# Designing a nanobody against a C-type lectin domain-containing protein

The target was a C-type lectin domain-containing protein from Percomorphaceae, possibly a single domain of it.

Target sequence: MKTLTVTALLCAIMALTGAAERHLVKRSLLEMTWGKAEKNCLSLGGHLASVHSVLEYHDIQKAIISSSFHHPTTWIGGSDAQEEKQWFWSDGTRFDYTNWANGEPNSLAGHQHCIQMNFGDAKAWDDGNCLNKRPSICAQ

Starting nanobody, numbered sequentially along the chain: QVQLQESGGGLVQAGGSLRLSCAASGSLAGANQLGWYRQAPGKQREFVAISEFGELDYAGSVKGRFTISRDNAKNTVYLQMNSLEPEDTAVYYCNVGEGFRDYWGQGTQVTVSA

Predicted starting complex, target first:
Amino acid sequence: MKTLTVTALLCAIMALTGAAERHLVKRSLLEMTWGKAEKNCLSLGGHLASVHSVLEYHDIQKAIISSSFHHPTTWIGGSDAQEEKQWFWSDGTRFDYTNWANGEPNSLAGHQHCIQMNFGDAKAWDDGNCLNKRPSICAQ
Amino acid sequence: QVQLQESGGGLVQAGGSLRLSCAASGSLAGANQLGWYRQAPGKQREFVAISEFGELDYAGSVKGRFTISRDNAKNTVYLQMNSLEPEDTAVYYCNVGEGFRDYWGQGTQVTVSA
């Protein structure tokens, strides 16, 4: 009785604590505006990807390379369209990591409010015109 | 769960044609992506053709020669391969995406002889 009870509790604890936290990503090859790309990700049950660490960024880049053979400029979920310089992830997670390319974000003419990845030689972030059509990365 | 089975591979002479089939064990109604990939010996799996929400795209090396299509009544995805070249020799894999879930077939060998 005691041994079975402790074993059952340990199994339950391991199930709760060992439940894999899955950060699923899905590449969309279709070029869309940022808003349409977010709606597309919503239709899949996710959002445009948020990025919270260098390791997460590299995992997203790996997903892109495995299906395209190059590093296209790609929409992710960051936007400051509601208020300039106030960046939000469309999934509502904390904006607590940045990977801006040198000199970015520059918000040229006040029209660049969406984050695109794989920009420049460093394959970092740039603020781009949200109406440009890009492939995108969804995450759940 | 969806199970995928490719068929229609084989040996063909350069300039010939093949049609690959990918039969699904269940409905494809929830599928938002359909694709064909290939892997030559010693190489990484590469993109061949994709249909994403009905929009089509192809690898540059196969554009104009290969066509992806679907038969809704048969729950089957096709790859029509025309003007085959020895460089098209590979194992071809069917892929179906349903949301964030990916299903893969076991592959069918295509060999194009000079």

Every structure and outcome here reflects a computed view of the interface, not a laboratory measurement.

## 1. F100T

F100T left the binder's predicted hold on the target looser than that of its parent, the starting design. In CDR3, F100 had nestled against target residues L24 to K26, L44, G46 and C138 to Q140. Threonine was probably too small to fill that site, although the variant could not be placed reliably. The parent was kept.

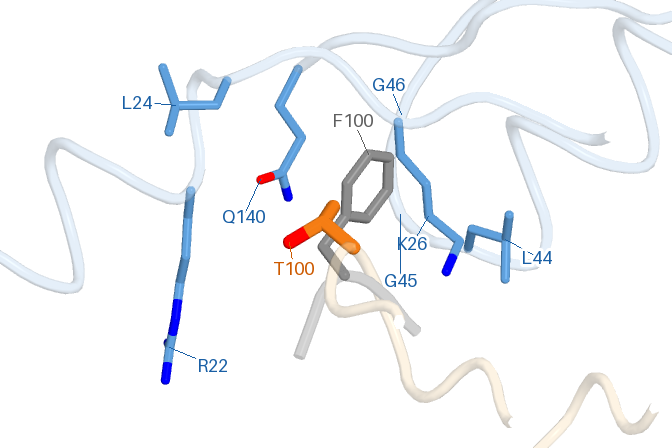
F100T near target L24, K26, L44 and Q140, with the old side chain gray, the new one orange and target residues blue. Each close-up shows one of several predicted models, with close polar atoms joined by dashes; the description keeps to bonds found in a majority of the models.

## 2. E52D/G97F

Predicted binding worsened with E52D/G97F. The binder's E52, in CDR2, had hydrogen-bonded to target S28 and the backbone of L29, while G97 in CDR3 had only grazed target K26. Aspartate may have been too short, or phenylalanine too bulky, but no dependable arrangement emerged to tell these apart. Neither change was retained.

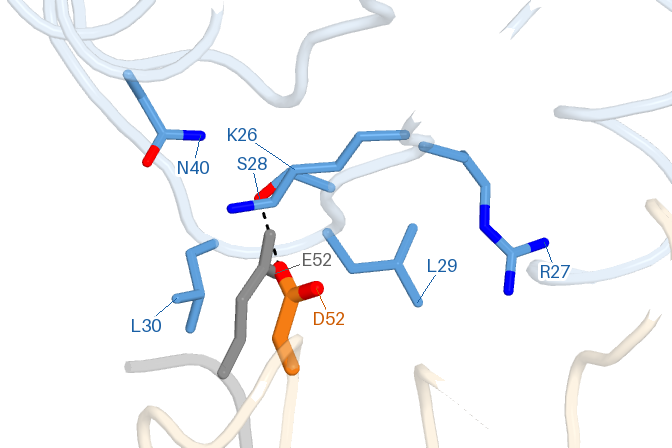
E52D with target S28, L29 and L30.

## 3. Q33W/E52Y

The Q33W/E52Y variant was predicted to bind less strongly than the parent and was set aside. In CDR1, Q33 had hydrogen-bonded to target K26 and the backbone of R27, just along the chain from the partners of binder E52. Large aromatic rings plausibly suited these polar contacts poorly, though the variant's placement was uncertain.

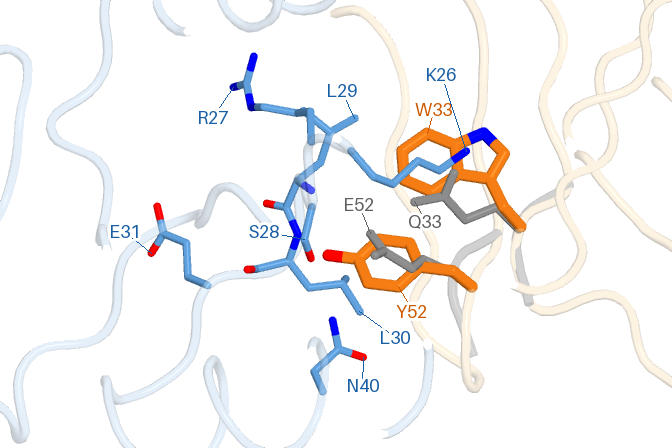
Q33W/E52Y laid onto the parent's pose, beside target K26 through E31.

## 4. D57I

Modelled binding by the D57I variant far surpassed that of the parent. The CDR2 aspartate had made no lasting contact, whereas isoleucine rested against target L29 and L30. A branched hydrocarbon can shield leucines from water without burying a charge, which likely explained the gain. This variant became the parent.

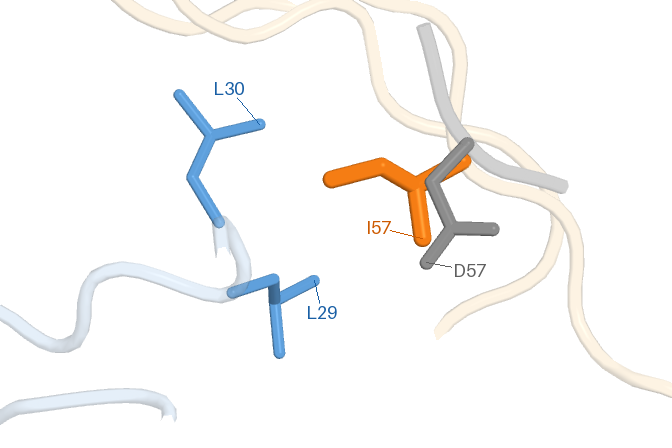
D57I with target L29 and L30.

## 5. E52G/F53I

E52G/F53I made the predicted hold much looser, and the parent stayed. Binder E52 had hydrogen-bonded to target S28 and the backbones of L29 and L30, while its neighbour F53 had brushed target L30, N40 and L44. Glycine has no side chain to make those bonds, a plausible cause, but the variant had no reliable pose and F53I may also have contributed.

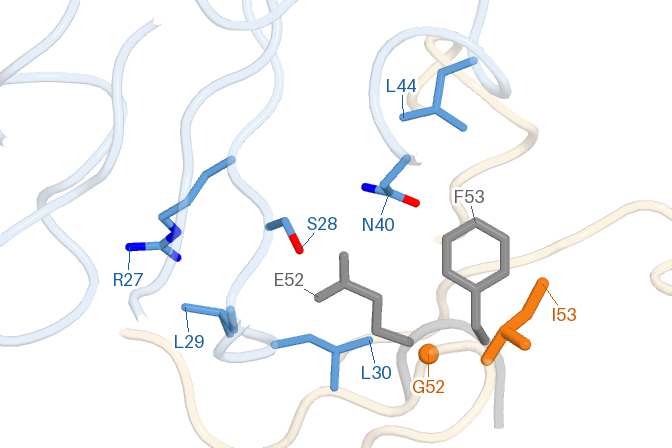
E52G/F53I laid onto the parent's pose, near target S28, L29, L30 and N40.

## 6. G99R/F100I

Computed binding fell sharply with G99R/F100I, so both changes were dropped. In CDR3, G99 had lightly touched target K26 and L44, next to the site filled by binder F100. The variant could not be positioned with confidence. As with threonine, isoleucine may have been a poor substitute for a broad, flat ring; arginine could also have repelled target K26.

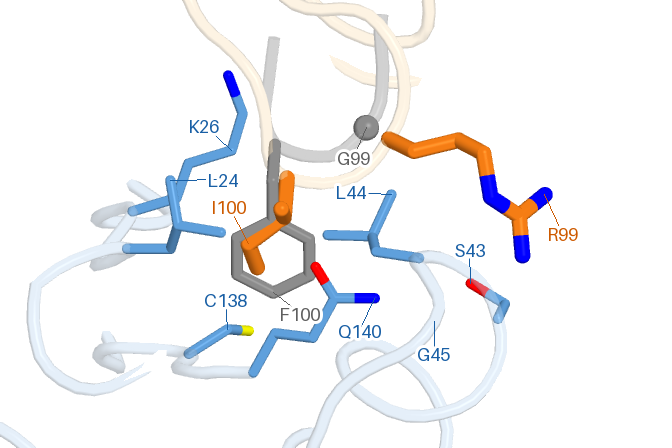
G99R/F100I among target L24, K26, L44 and Q140.

## 7. G30N/N32D

The G30N/N32D variant was expected to bind more strongly than the parent and replaced it. In CDR1, position 30 made no steady contact before or after, but position 32 exchanged a glancing touch on target L44 for a salt bridge with target K26. That lysine also gained a hydrogen bond from the binder's G99 backbone, while losing its bonds to binder Q33 and D102. The new charge pair was the likelier cause, although N32D was not tested alone.

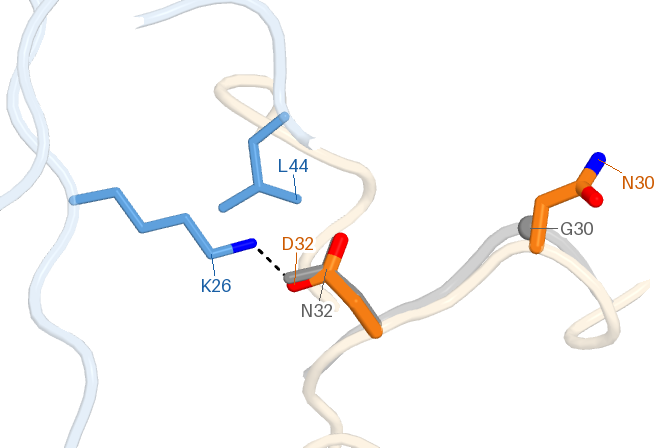
G30N/N32D with target K26 and L44.

## 8. I50M/F53Y

Predicted binding by the I50M/F53Y variant exceeded the parent's, and both CDR2 changes were carried forward. Methionine lay against target L29, as isoleucine had. Tyrosine, which adds a hydroxyl to the ring, turned a faint contact with target N40 into packing and a hydrogen bond. Hydrogen bonds also appeared from binder Q33, Y37 and E46 to target K26, R27 and the S68 backbone, respectively, so the benefit may have been spread across the interface.

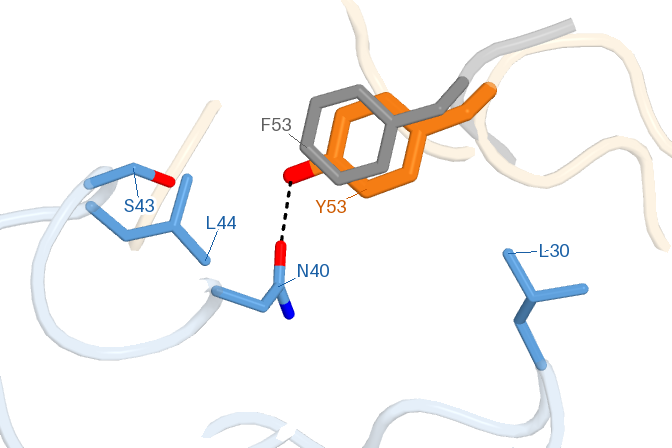
F53Y with target L30, N40, S43 and L44.

## 9. Q33G

Q33G greatly loosened the modelled hold and was discarded. Glycine gave up the glutamine's contacts with target K26 and the R27 backbone. The binder's framework residues E46 and F47 also lost hydrogen bonds to target S68 and S66, suggesting that Q33 helped seat the whole nanobody.

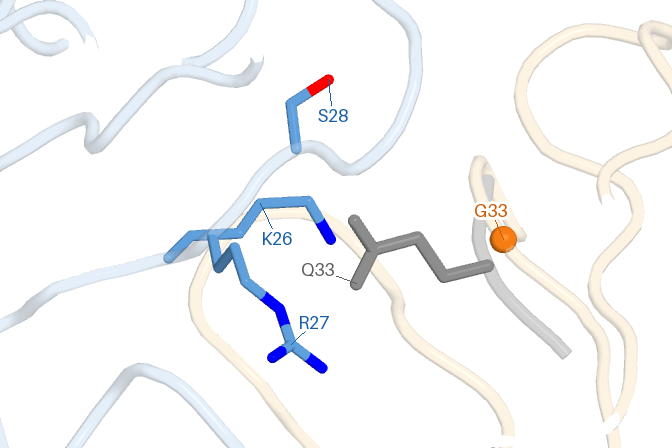
Q33G with target K26, R27 and S28.

## 10. Q33L

Predicted binding worsened markedly with Q33L, leaving the parent in place. Leucine only skimmed target K26, and binder E46, E52 and N95 lost contacts elsewhere. Because leucine approaches glutamine in size but lacks its amide, the position appeared to need hydrogen bonding beyond mere bulk.

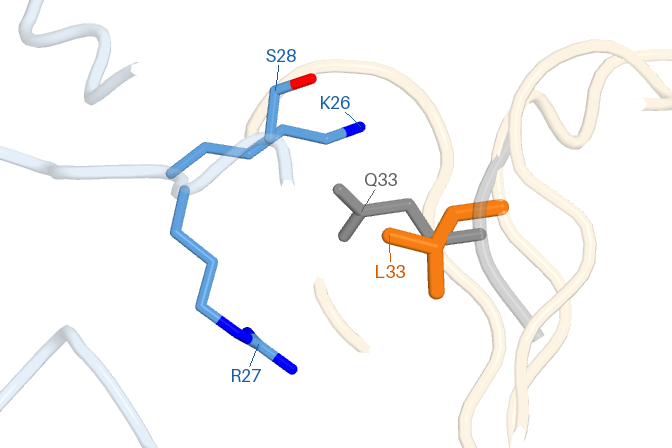
Q33L beside target K26, R27 and S28.

## 11. Q33R/M50I

The Q33R/M50I variant was computed to bind far less strongly than the parent and was not kept. Arginine brought a positive charge close to target K26, the restored isoleucine scarcely reached target L29, and framework bonds to target S66 and S68 disappeared. Repulsion and the loss of glutamine's bonds probably both hurt, though the share due to M50I was unresolved.

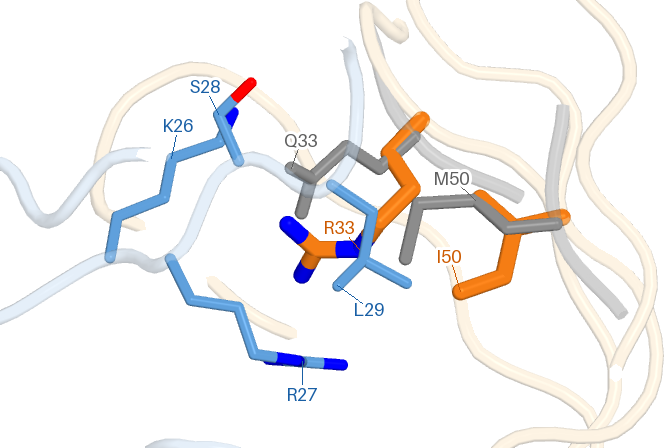
Q33R/M50I with target K26 through L29.

## 12. D32N/N95A

Modelled binding by the D32N/N95A variant trailed that of the parent, which was retained. Neutral asparagine lost the salt bridge to target K26, which paired with binder D102 instead. In CDR3, alanine lost the hydrogen bond from N95 to target R27, and binder Y37 let go of target R27 and I65. The result fitted a preference for an acid at position 32 without isolating it.

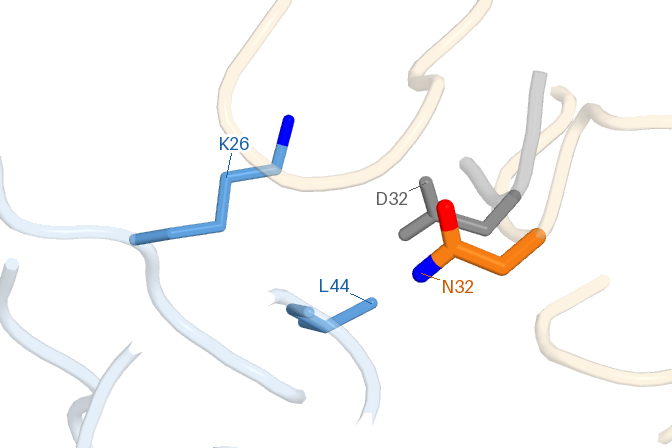
D32N with target K26 and L44.

## 13. N95Q

N95Q left the predicted hold about as it was, and the parent stayed. The longer amide lost the hydrogen bond to target R27, and binder Q33 lost its bond to target K26. Neither bond therefore seemed essential, hinting that Q33 mattered more for its packing or its bond to the target's R27 backbone.

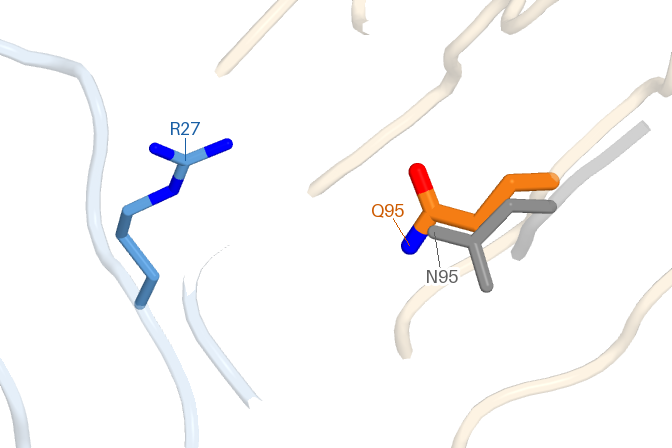
N95Q with target R27.

## 14. D32S/N95D

Computed binding declined with D32S/N95D, and neither change was adopted. Serine gave up the salt bridge to target K26 and merely brushed target L44, while binder D95 found no steady partner despite its charge. Binder D102 again paired with the lysine, apparently without making up the loss, and framework contacts with target I65 and S68 fell away.

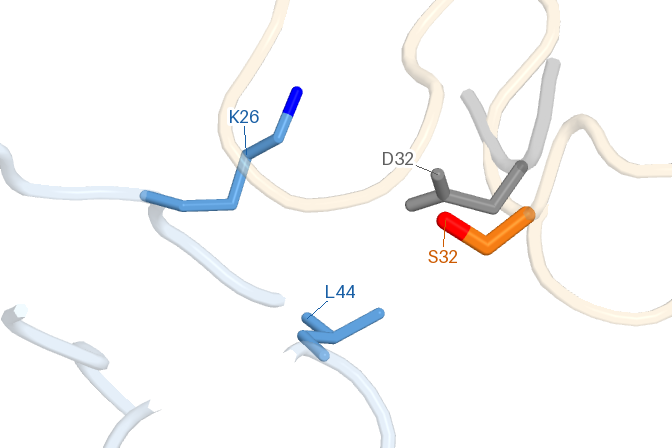
D32S beside target K26 and L44.

## 15. D32L/D102N

The D32L/D102N variant was predicted to bind much less strongly than the parent and was dropped. Binder D32 and D102 had formed salt bridges with target K26 and R27, respectively. Leucine made no stable contact, and asparagine offered a hydrogen bond to target K26 instead. Binder Q33 also lost its bond to the target's R27 backbone. Removing both acids beside this basic stretch may explain the size of the decline.

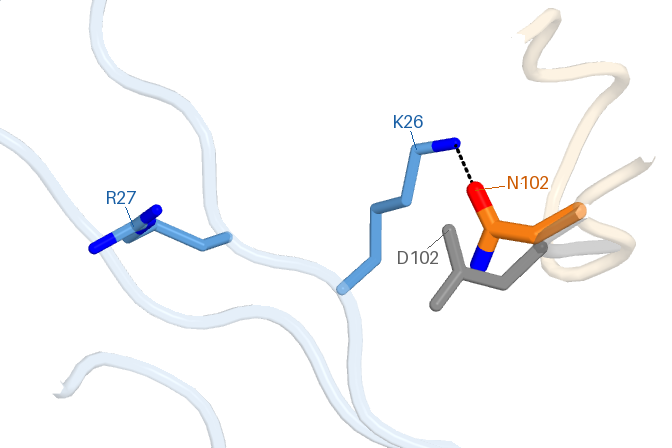
D102N with target K26 and R27.

## The final design and what the target favors

The best design was variant 8, which carried G30N/N32D/I50M/F53Y/D57I. Its interface was modelled with confidence, and its predicted binding was far better than the starting design's.

Final sequence: QVQLQESGGGLVQAGGSLRLSCAASGSLANADQLGWYRQAPGKQREFVAMSEYGELIYAGSVKGRFTISRDNAKNTVYLQMNSLEPEDTAVYYCNVGEGFRDYWGQGTQVTVSA

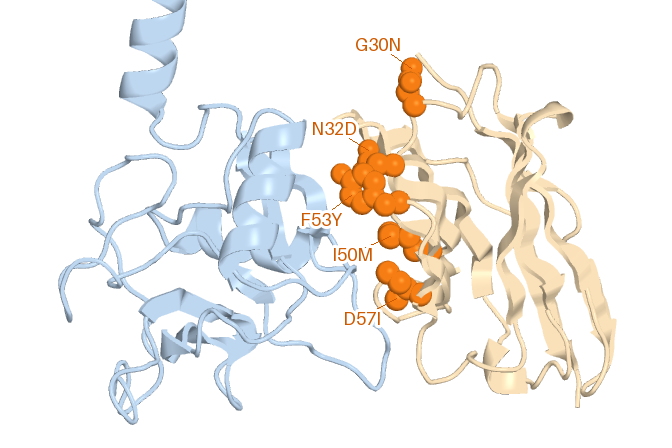
The final complex, with the target pale blue, the binder pale orange and side chains that differ from the start as orange spheres.

The predictions favored hydrophobic cover for target L29 and L30, most clearly from binder I57, alongside F47 and M50. They also favored the aromatic F100 in the site around target L24 and L44. Near the target's basic K26 and R27, they preferred glutamine at binder position 33 and, on evidence from paired changes, acids at 32 and perhaps 102. Paired changes likewise supported a long hydrogen-bonding glutamate at 52 and a tyrosine at 53 facing target N40.

Binder position 95 tolerated glutamine, while weaker variants often lost framework contacts with target I65 to S68. The predictions argued against shrinking binder F100, replacing Q33 or E52, and removing negative charge or adding positive charge near target K26.